Scientist: The target is a DUF3261 domain-containing protein from Rheinheimera: MSRFSLIFILLLTGCQLLSVKPDSQVPLGTGYYQLSDSWPGPAQQLLQRASWSDGTELHQFTISALLRADVTLLVALSPMGQELWRVQYKRGHQLSVSGIAPFNQPQFARLLLAQMQLAVLDSAQLSGRLHALKLEQDSSSRVVLDDKGNTVLQIAQPQQLGPGQTITITATAYSLKITTLQQDFLP

The starting design is a 64-residue minibinder: MSRKEKLMDAANRLMAEPTDENLREAAKRYKESRSSYDYMFALFLIGSTLEPNVVRKFLREMAR

Predicted structure:
Amino acid sequence: MSRFSLIFILLLTGCQLLSVKPDSQVPLGTGYYQLSDSWPGPAQQLLQRASWSDGTELHQFTISALLRADVTLLVALSPMGQELWRVQYKRGHQLSVSGIAPFNQPQFARLLLAQMQLAVLDSAQLSGRLHALKLEQDSSSRVVLDDKGNTVLQIAQPQQLGPGQTITITATAYSLKITTLQQDFLP
Amino acid sequence: MSRKEKLMDAANRLMAEPTDENLREAAKRYKESRSSYDYMFALFLIGSTLEPNVVRKFLREMAR
Repeated sequence: MSRFSLIFILLLTGCQLLSVKPDSQVPLGTGYYQLSDSWPGPAQQLLQRASWSDGTELHQFTISALLRADVTLLVALSPMGQELWRVQYKRGHQLSVSGIAPFNQPQFARLLLAQMQLAVLDSAQLSGRLHALKLEQDSSSRVVLDDKGNTVLQIAQPQQLGPGQTITITATAYSLKITTLQQDFLP
Repeated sequence: MSRKEKLMDAANRLMAEPTDENLREAAKRYKESRSSYDYMFALFLIGSTLEPNVVRKFLREMAR
């Protein structure tokens, strides 16, 4: 009887575990961020310049973004116009990623999506997606802290997607500046 | 395994289990594989996902 009871309990627990750990969860410090599989903001297309730096090396590239309720599409081009990577994220957490190695890996795409969402979604839209993470913000910055109080990301000028505006994402080892060159709202 | 594959394996092991051994191995592979995109990609993953104390320890190993 106890062995049959343990099997029954394990089956119920197994169902709960399978439903709780989707591959859409992005580790950040001691916690994780749950990706949104829809874009809740205004439908839009963005052209942006990205500048990544660790204080020694500097890498620049162009990002084309399509943000619609049912799809997020991000495409990065090198300064010479070569496509480096492409990320598509659809409802049902359907991820498609391509690019030159090493950018063709799903974990890169998920982290990129997480940082984008943390930078551009309203705090209400982020509510319930932070797990063992805390978001502290004012009008000019967001700070993501893990449950030990470590700062895992700092975001300057969150949600500033207008032409000429720059969002800066700072981690312990690097900074990433995203300047919007063009913003077109879609119907 | 290629140099790129060794770097990615070391980075993934460090992210899965941040032991001193994995940290030293990742730092070694970074120093051996200073290509622009491989370096940027791995530092983006490590620097964004691991606890800041672990990341700072990794950066100190890189500086040796």

How does it sit?

Colleague: Binder helix 3 lays Y37, M40, F41 and F44 across a hydrophobic surface that includes target W52, F103, F108 and L111. Helices 1 and 4 and loop residue E51 touch the edges. All structures and binding effects here are computed, not measured.

Scientist: Binder Y37 touches target L84, I100 and F103, while binder F44 meets F108, L111, L112, Q115 and Y174. So if I introduce Y37V and F44L, does binding go down?

Colleague: Yes, predicted binding drops sharply, so the start remains our baseline. V37 keeps only target F103, and L44 only F108 and Y174. Lost hydrophobic coverage may be responsible, but this round cannot separate the substitutions.

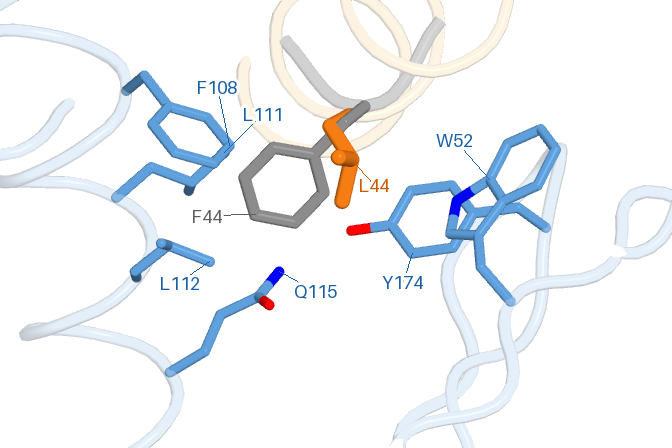
F44L near target F108, L111 and Y174, with the old side chain gray, the new one orange and target residues blue. In every panel, a dashed line is a polar contact in that particular model; only those that persist from model to model count as bonds in the text.

Scientist: Can you tell me whether F44S alone, removing that ring from the patch around target F108, damages the interface?

Colleague: No, binding likely holds, and the baseline stays. S44 hydrogen-bonds to target W52 and touches Y174. The ring appears dispensable, which casts suspicion on Y37V in the previous round without proving it responsible.

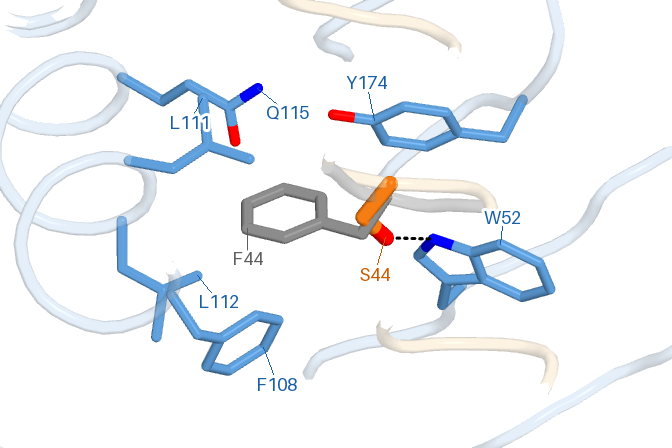
F44S near target W52, F108 and Y174.

Scientist: Binder S48 touches target L111 and hydrogen-bonds to Q115 and Y174. Would binding be better or worse after S48G?

Colleague: Better, by prediction, so G48 enters the baseline. It only grazes the target, while binder F44 gains a backbone hydrogen bond to target Y174. Removing the side chain may let the helix settle more comfortably, outweighing serine's hydrogen bonds.

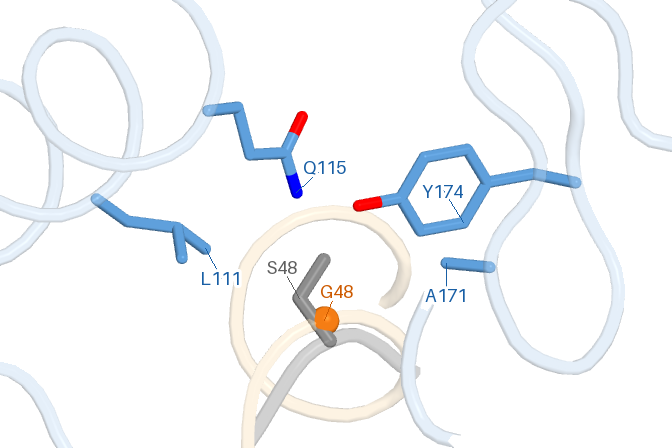
S48G beside target L111, Q115 and Y174.

Scientist: Binder K4 brushes target A101, and binder F41 rests against P102, F103, Q105 and F108. Do K4R and F41M disrupt association?

Colleague: No, modelled association is promoted, and both carry forward. R4 now rests on target A101, while M41 keeps the ring's partners except Q105. Arginine's reach or methionine's flexibility could improve the fit, but neither can be credited alone.

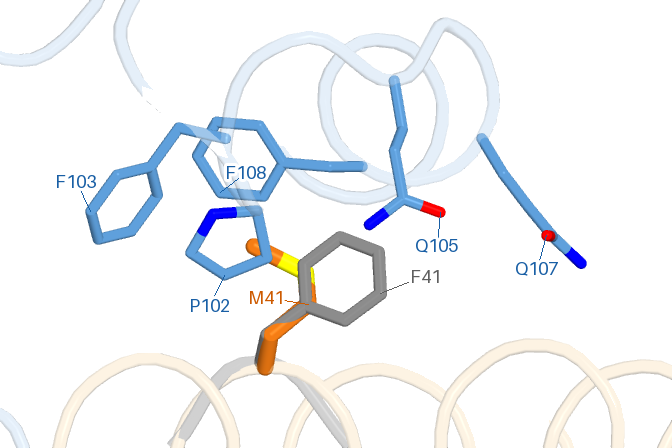
F41M against target P102, F103 and F108.

Scientist: Binder Y37 now touches target H59, F61, L84, I100, P102 and F103. Binder E51 lies against G29 and T30, forming a salt bridge with K148 near the negative D146. Do Y37F and E51D give better affinity than the baseline?

Colleague: No, predicted affinity is about equal, so neither is kept. F37 loses only target L84. D51 leaves G29 and T30, but retains the salt bridge and hydrogen-bonds to N150. Preserving the ring and the charge probably suffices.

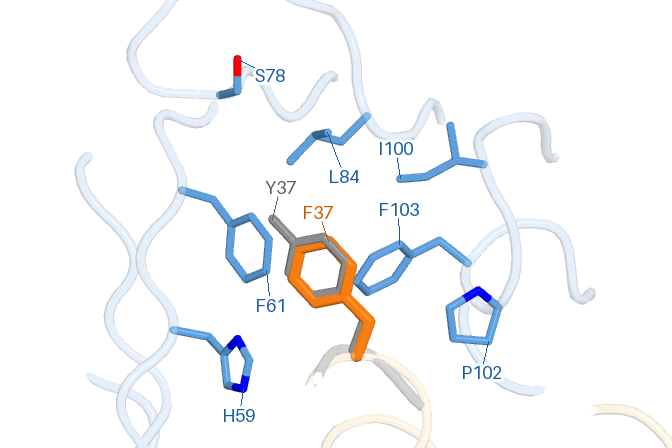
Y37F among target H59, F61, I100 and F103.

Scientist: Binder V54, in helix 4, has no lasting contact with the target. What does V54I do to binding?

Colleague: Nothing notable is predicted, and valine stays. Isoleucine doesn't engage the target either, presumably leaving its extra carbon unused.

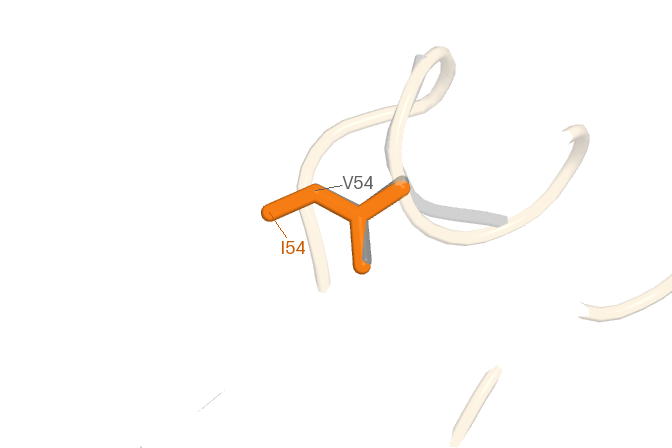
V54I, with no target residue close enough to draw.

Scientist: If I introduce E51F, replacing the binder glutamate paired with target K148, does binding go down?

Colleague: Yes, computed binding falls steeply, so E51 stays. Phenylalanine still touches target G29 and T30 but cannot form the salt bridge. Since aspartate is tolerated, losing the negative charge is a likely cause, though added bulk could contribute.

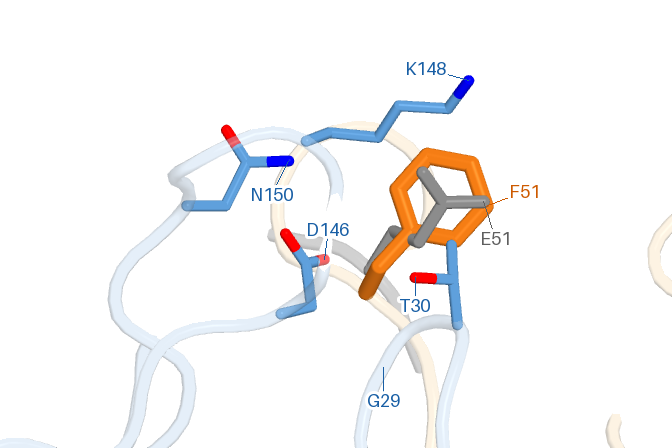
E51F near target G29, T30 and K148.

Scientist: Binder Y39 lies against target D54 and E57, hydrogen-bonding to D54. Could you tell me whether Y39R damages the interface?

Colleague: No, it likely benefits binding, and R39 joins the baseline. It trades those contacts for a salt bridge with target E57. A positive side chain plausibly suits this acidic edge better than a neutral ring.

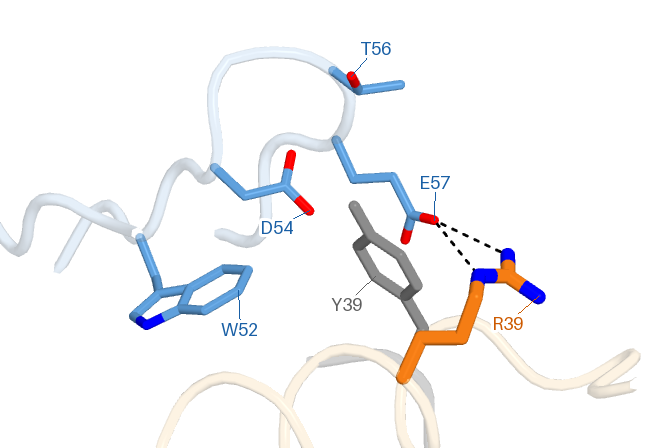
Y39R beside target D54 and E57.

Scientist: Binder Y30, in helix 2, just grazes target D54. Would the binder bind better or worse after Y30Q?

Colleague: Neither, binding is expected to be similar, so Y30 remains. Glutamine finds no consistent partner, suggesting that this position contributes little to the interface.

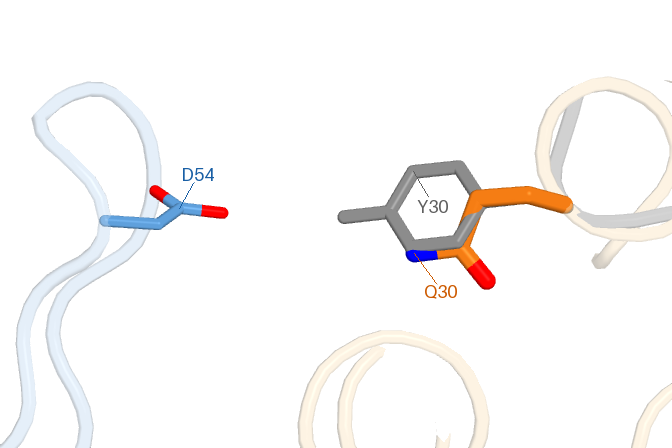
Y30Q near target D54.

Scientist: Binder M15 and L50 lightly brush target Q107 and G29, respectively. Do M15I and L50V disrupt association?

Colleague: No, modelled association is unaffected, and neither is adopted. I15 loses its faint contact, while V50 still skims target G29. Both positions seem too peripheral for these substitutions to matter.

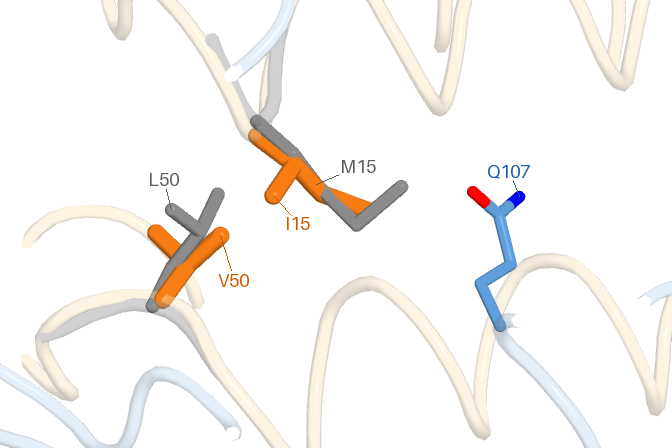
L50V and M15I, with target Q107.

Scientist: Binder T49 touches target P27 and L111, and its backbone hydrogen-bonds to that of G29. Does T49I improve on the baseline's affinity?

Colleague: No, computed affinity is about equal, so threonine stays. Isoleucine makes the same contacts. A backbone hydrogen bond needs no side-chain hydroxyl, which probably explains the tolerance.

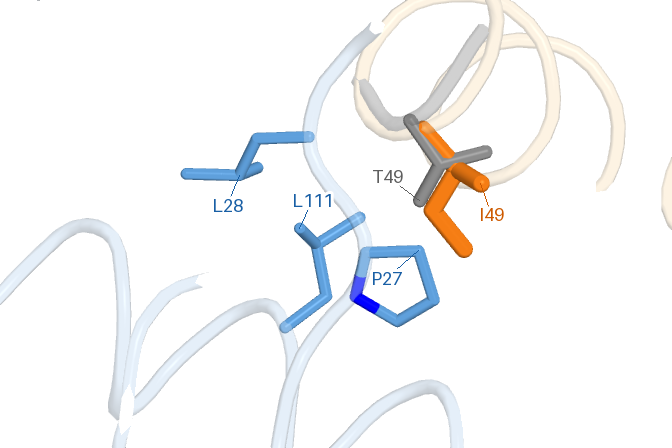
T49I against target P27, L28 and L111.

Scientist: Binder N12 hydrogen-bonds to target Q107, and binder R56 scarcely reaches T172. What do N12D and R56K do to binding?

Colleague: Predicted binding holds steady, and the baseline stands. D12 keeps the hydrogen bond, and K56 settles against target T172. These similar replacements apparently do much the same job.

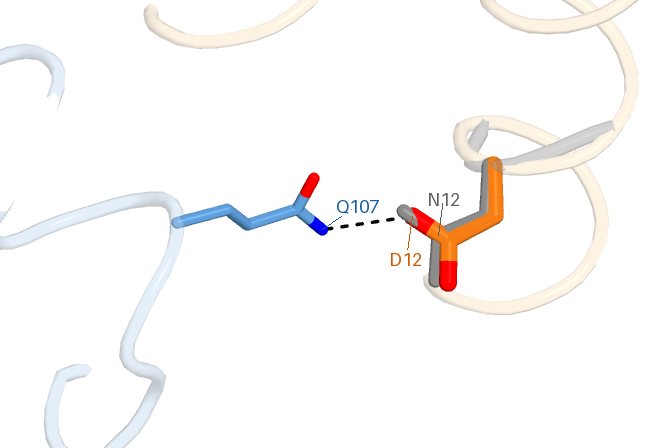
N12D beside target Q107.

Scientist: Binder Y37 still sits among target H59, F61, L84, I100, P102 and F103. If I introduce Y37W, does binding go down?

Colleague: No, it holds steady in the predictions, and tyrosine stays. Tryptophan loses target H59 and F61 but keeps the rest. This patch seems to accept aromatic rings of different sizes.

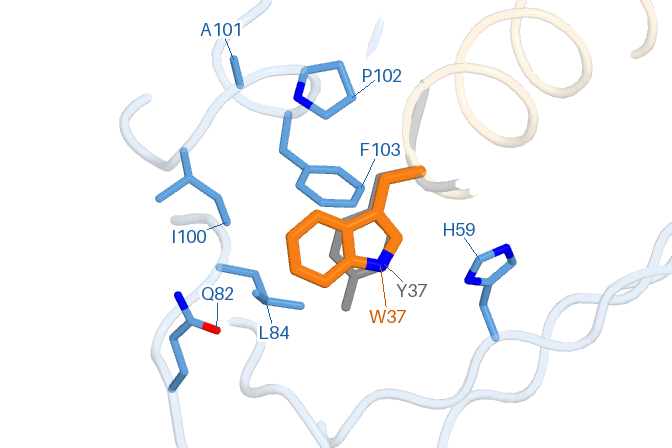
Y37W near target L84, I100, P102 and F103.

Scientist: Binder R39 pairs with target E57, and binder M40 touches W52, H59, F61 and F103. Can you say whether R39K with M40I damages the interface?

Colleague: No, binding likely holds, though neither is kept. K39 has no stable partner, and I40 retains only target W52 and H59. The contacts don't explain this tolerance. Perhaps positive charge near the acidic edge suffices without a fixed salt bridge.

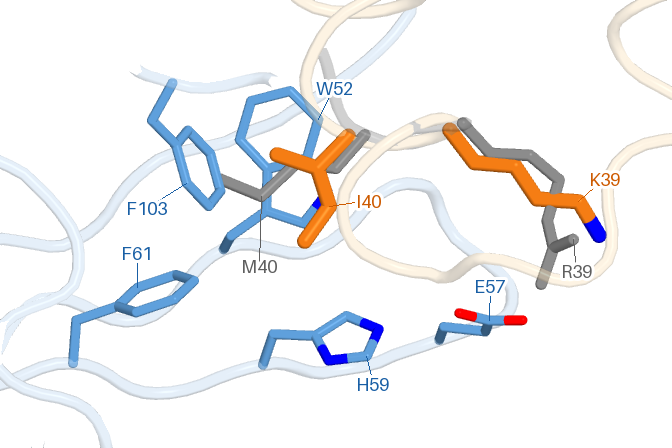
M40I and R39K near target W52, E57 and H59.

Scientist: Binder M8 skims target Q105, and binder L45 rests on Q107. Would binding be better or worse after M8R and L45M?

Colleague: Neither, it is predicted to be similar, so the baseline is unchanged. R8 lies against target Q105 and M45 adds F108 and L111, while binder R4 loses target P102. The extra contacts apparently bring no net benefit.

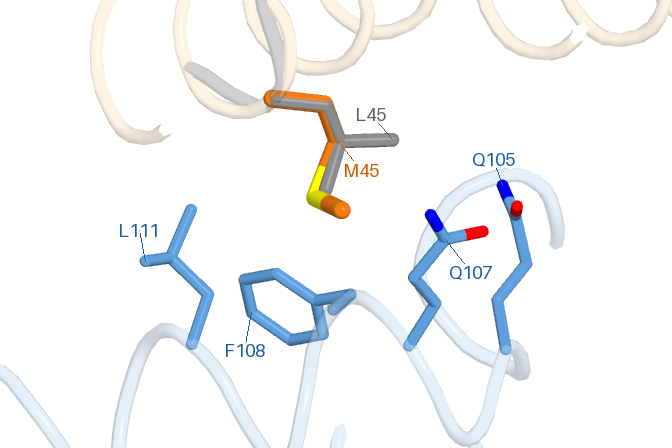
L45M near target Q107, F108 and L111.

Scientist: Does M8F alone, replacing that methionine beside target Q105, disrupt association?

Colleague: No, computed association is unaffected, and M8 stays. Binder F8 and D38 pick up target P102 as binder R4 loses it, possibly an even exchange.

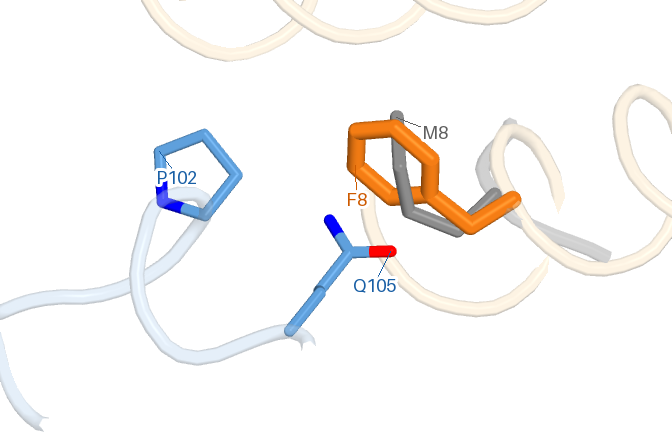
M8F near target P102 and Q105.

Scientist: Which design ranks best overall?

Colleague: The one carrying K4R, Y39R, F41M and S48G. Its interface is confidently modelled, and it is predicted to bind far better than the start: MSRREKLMDAANRLMAEPTDENLREAAKRYKESRSSYDRMMALFLIGGTLEPNVVRKFLREMAR

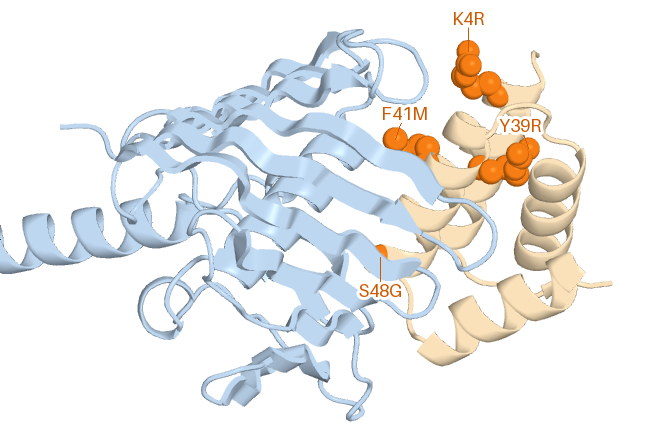
The final complex, with the target pale blue, the binder pale orange and side chains that differ from the start as orange spheres.

Scientist: So what does this target want from a binder?

Colleague: The predictions favor a helix that covers the hydrophobic surface, with complementary charges at its edges. On the binder, that means an aromatic residue at 37 against target I100 and F103, and glycine at 48, close to target Y174. They also favor a positive residue at 39, near target D54 and E57, and an acidic one at 51, facing target K148. Binder R4 and M41 are favored as a pair.

Binder positions 40, 44 and 49 supply further contacts but allow some variation, even serine at 44. The substitutions to avoid are E51F, which trades a charge for a bulky ring, and Y37V combined with F44L. Changes at peripheral positions such as 15, 30 and 54 offer no clear predicted gain.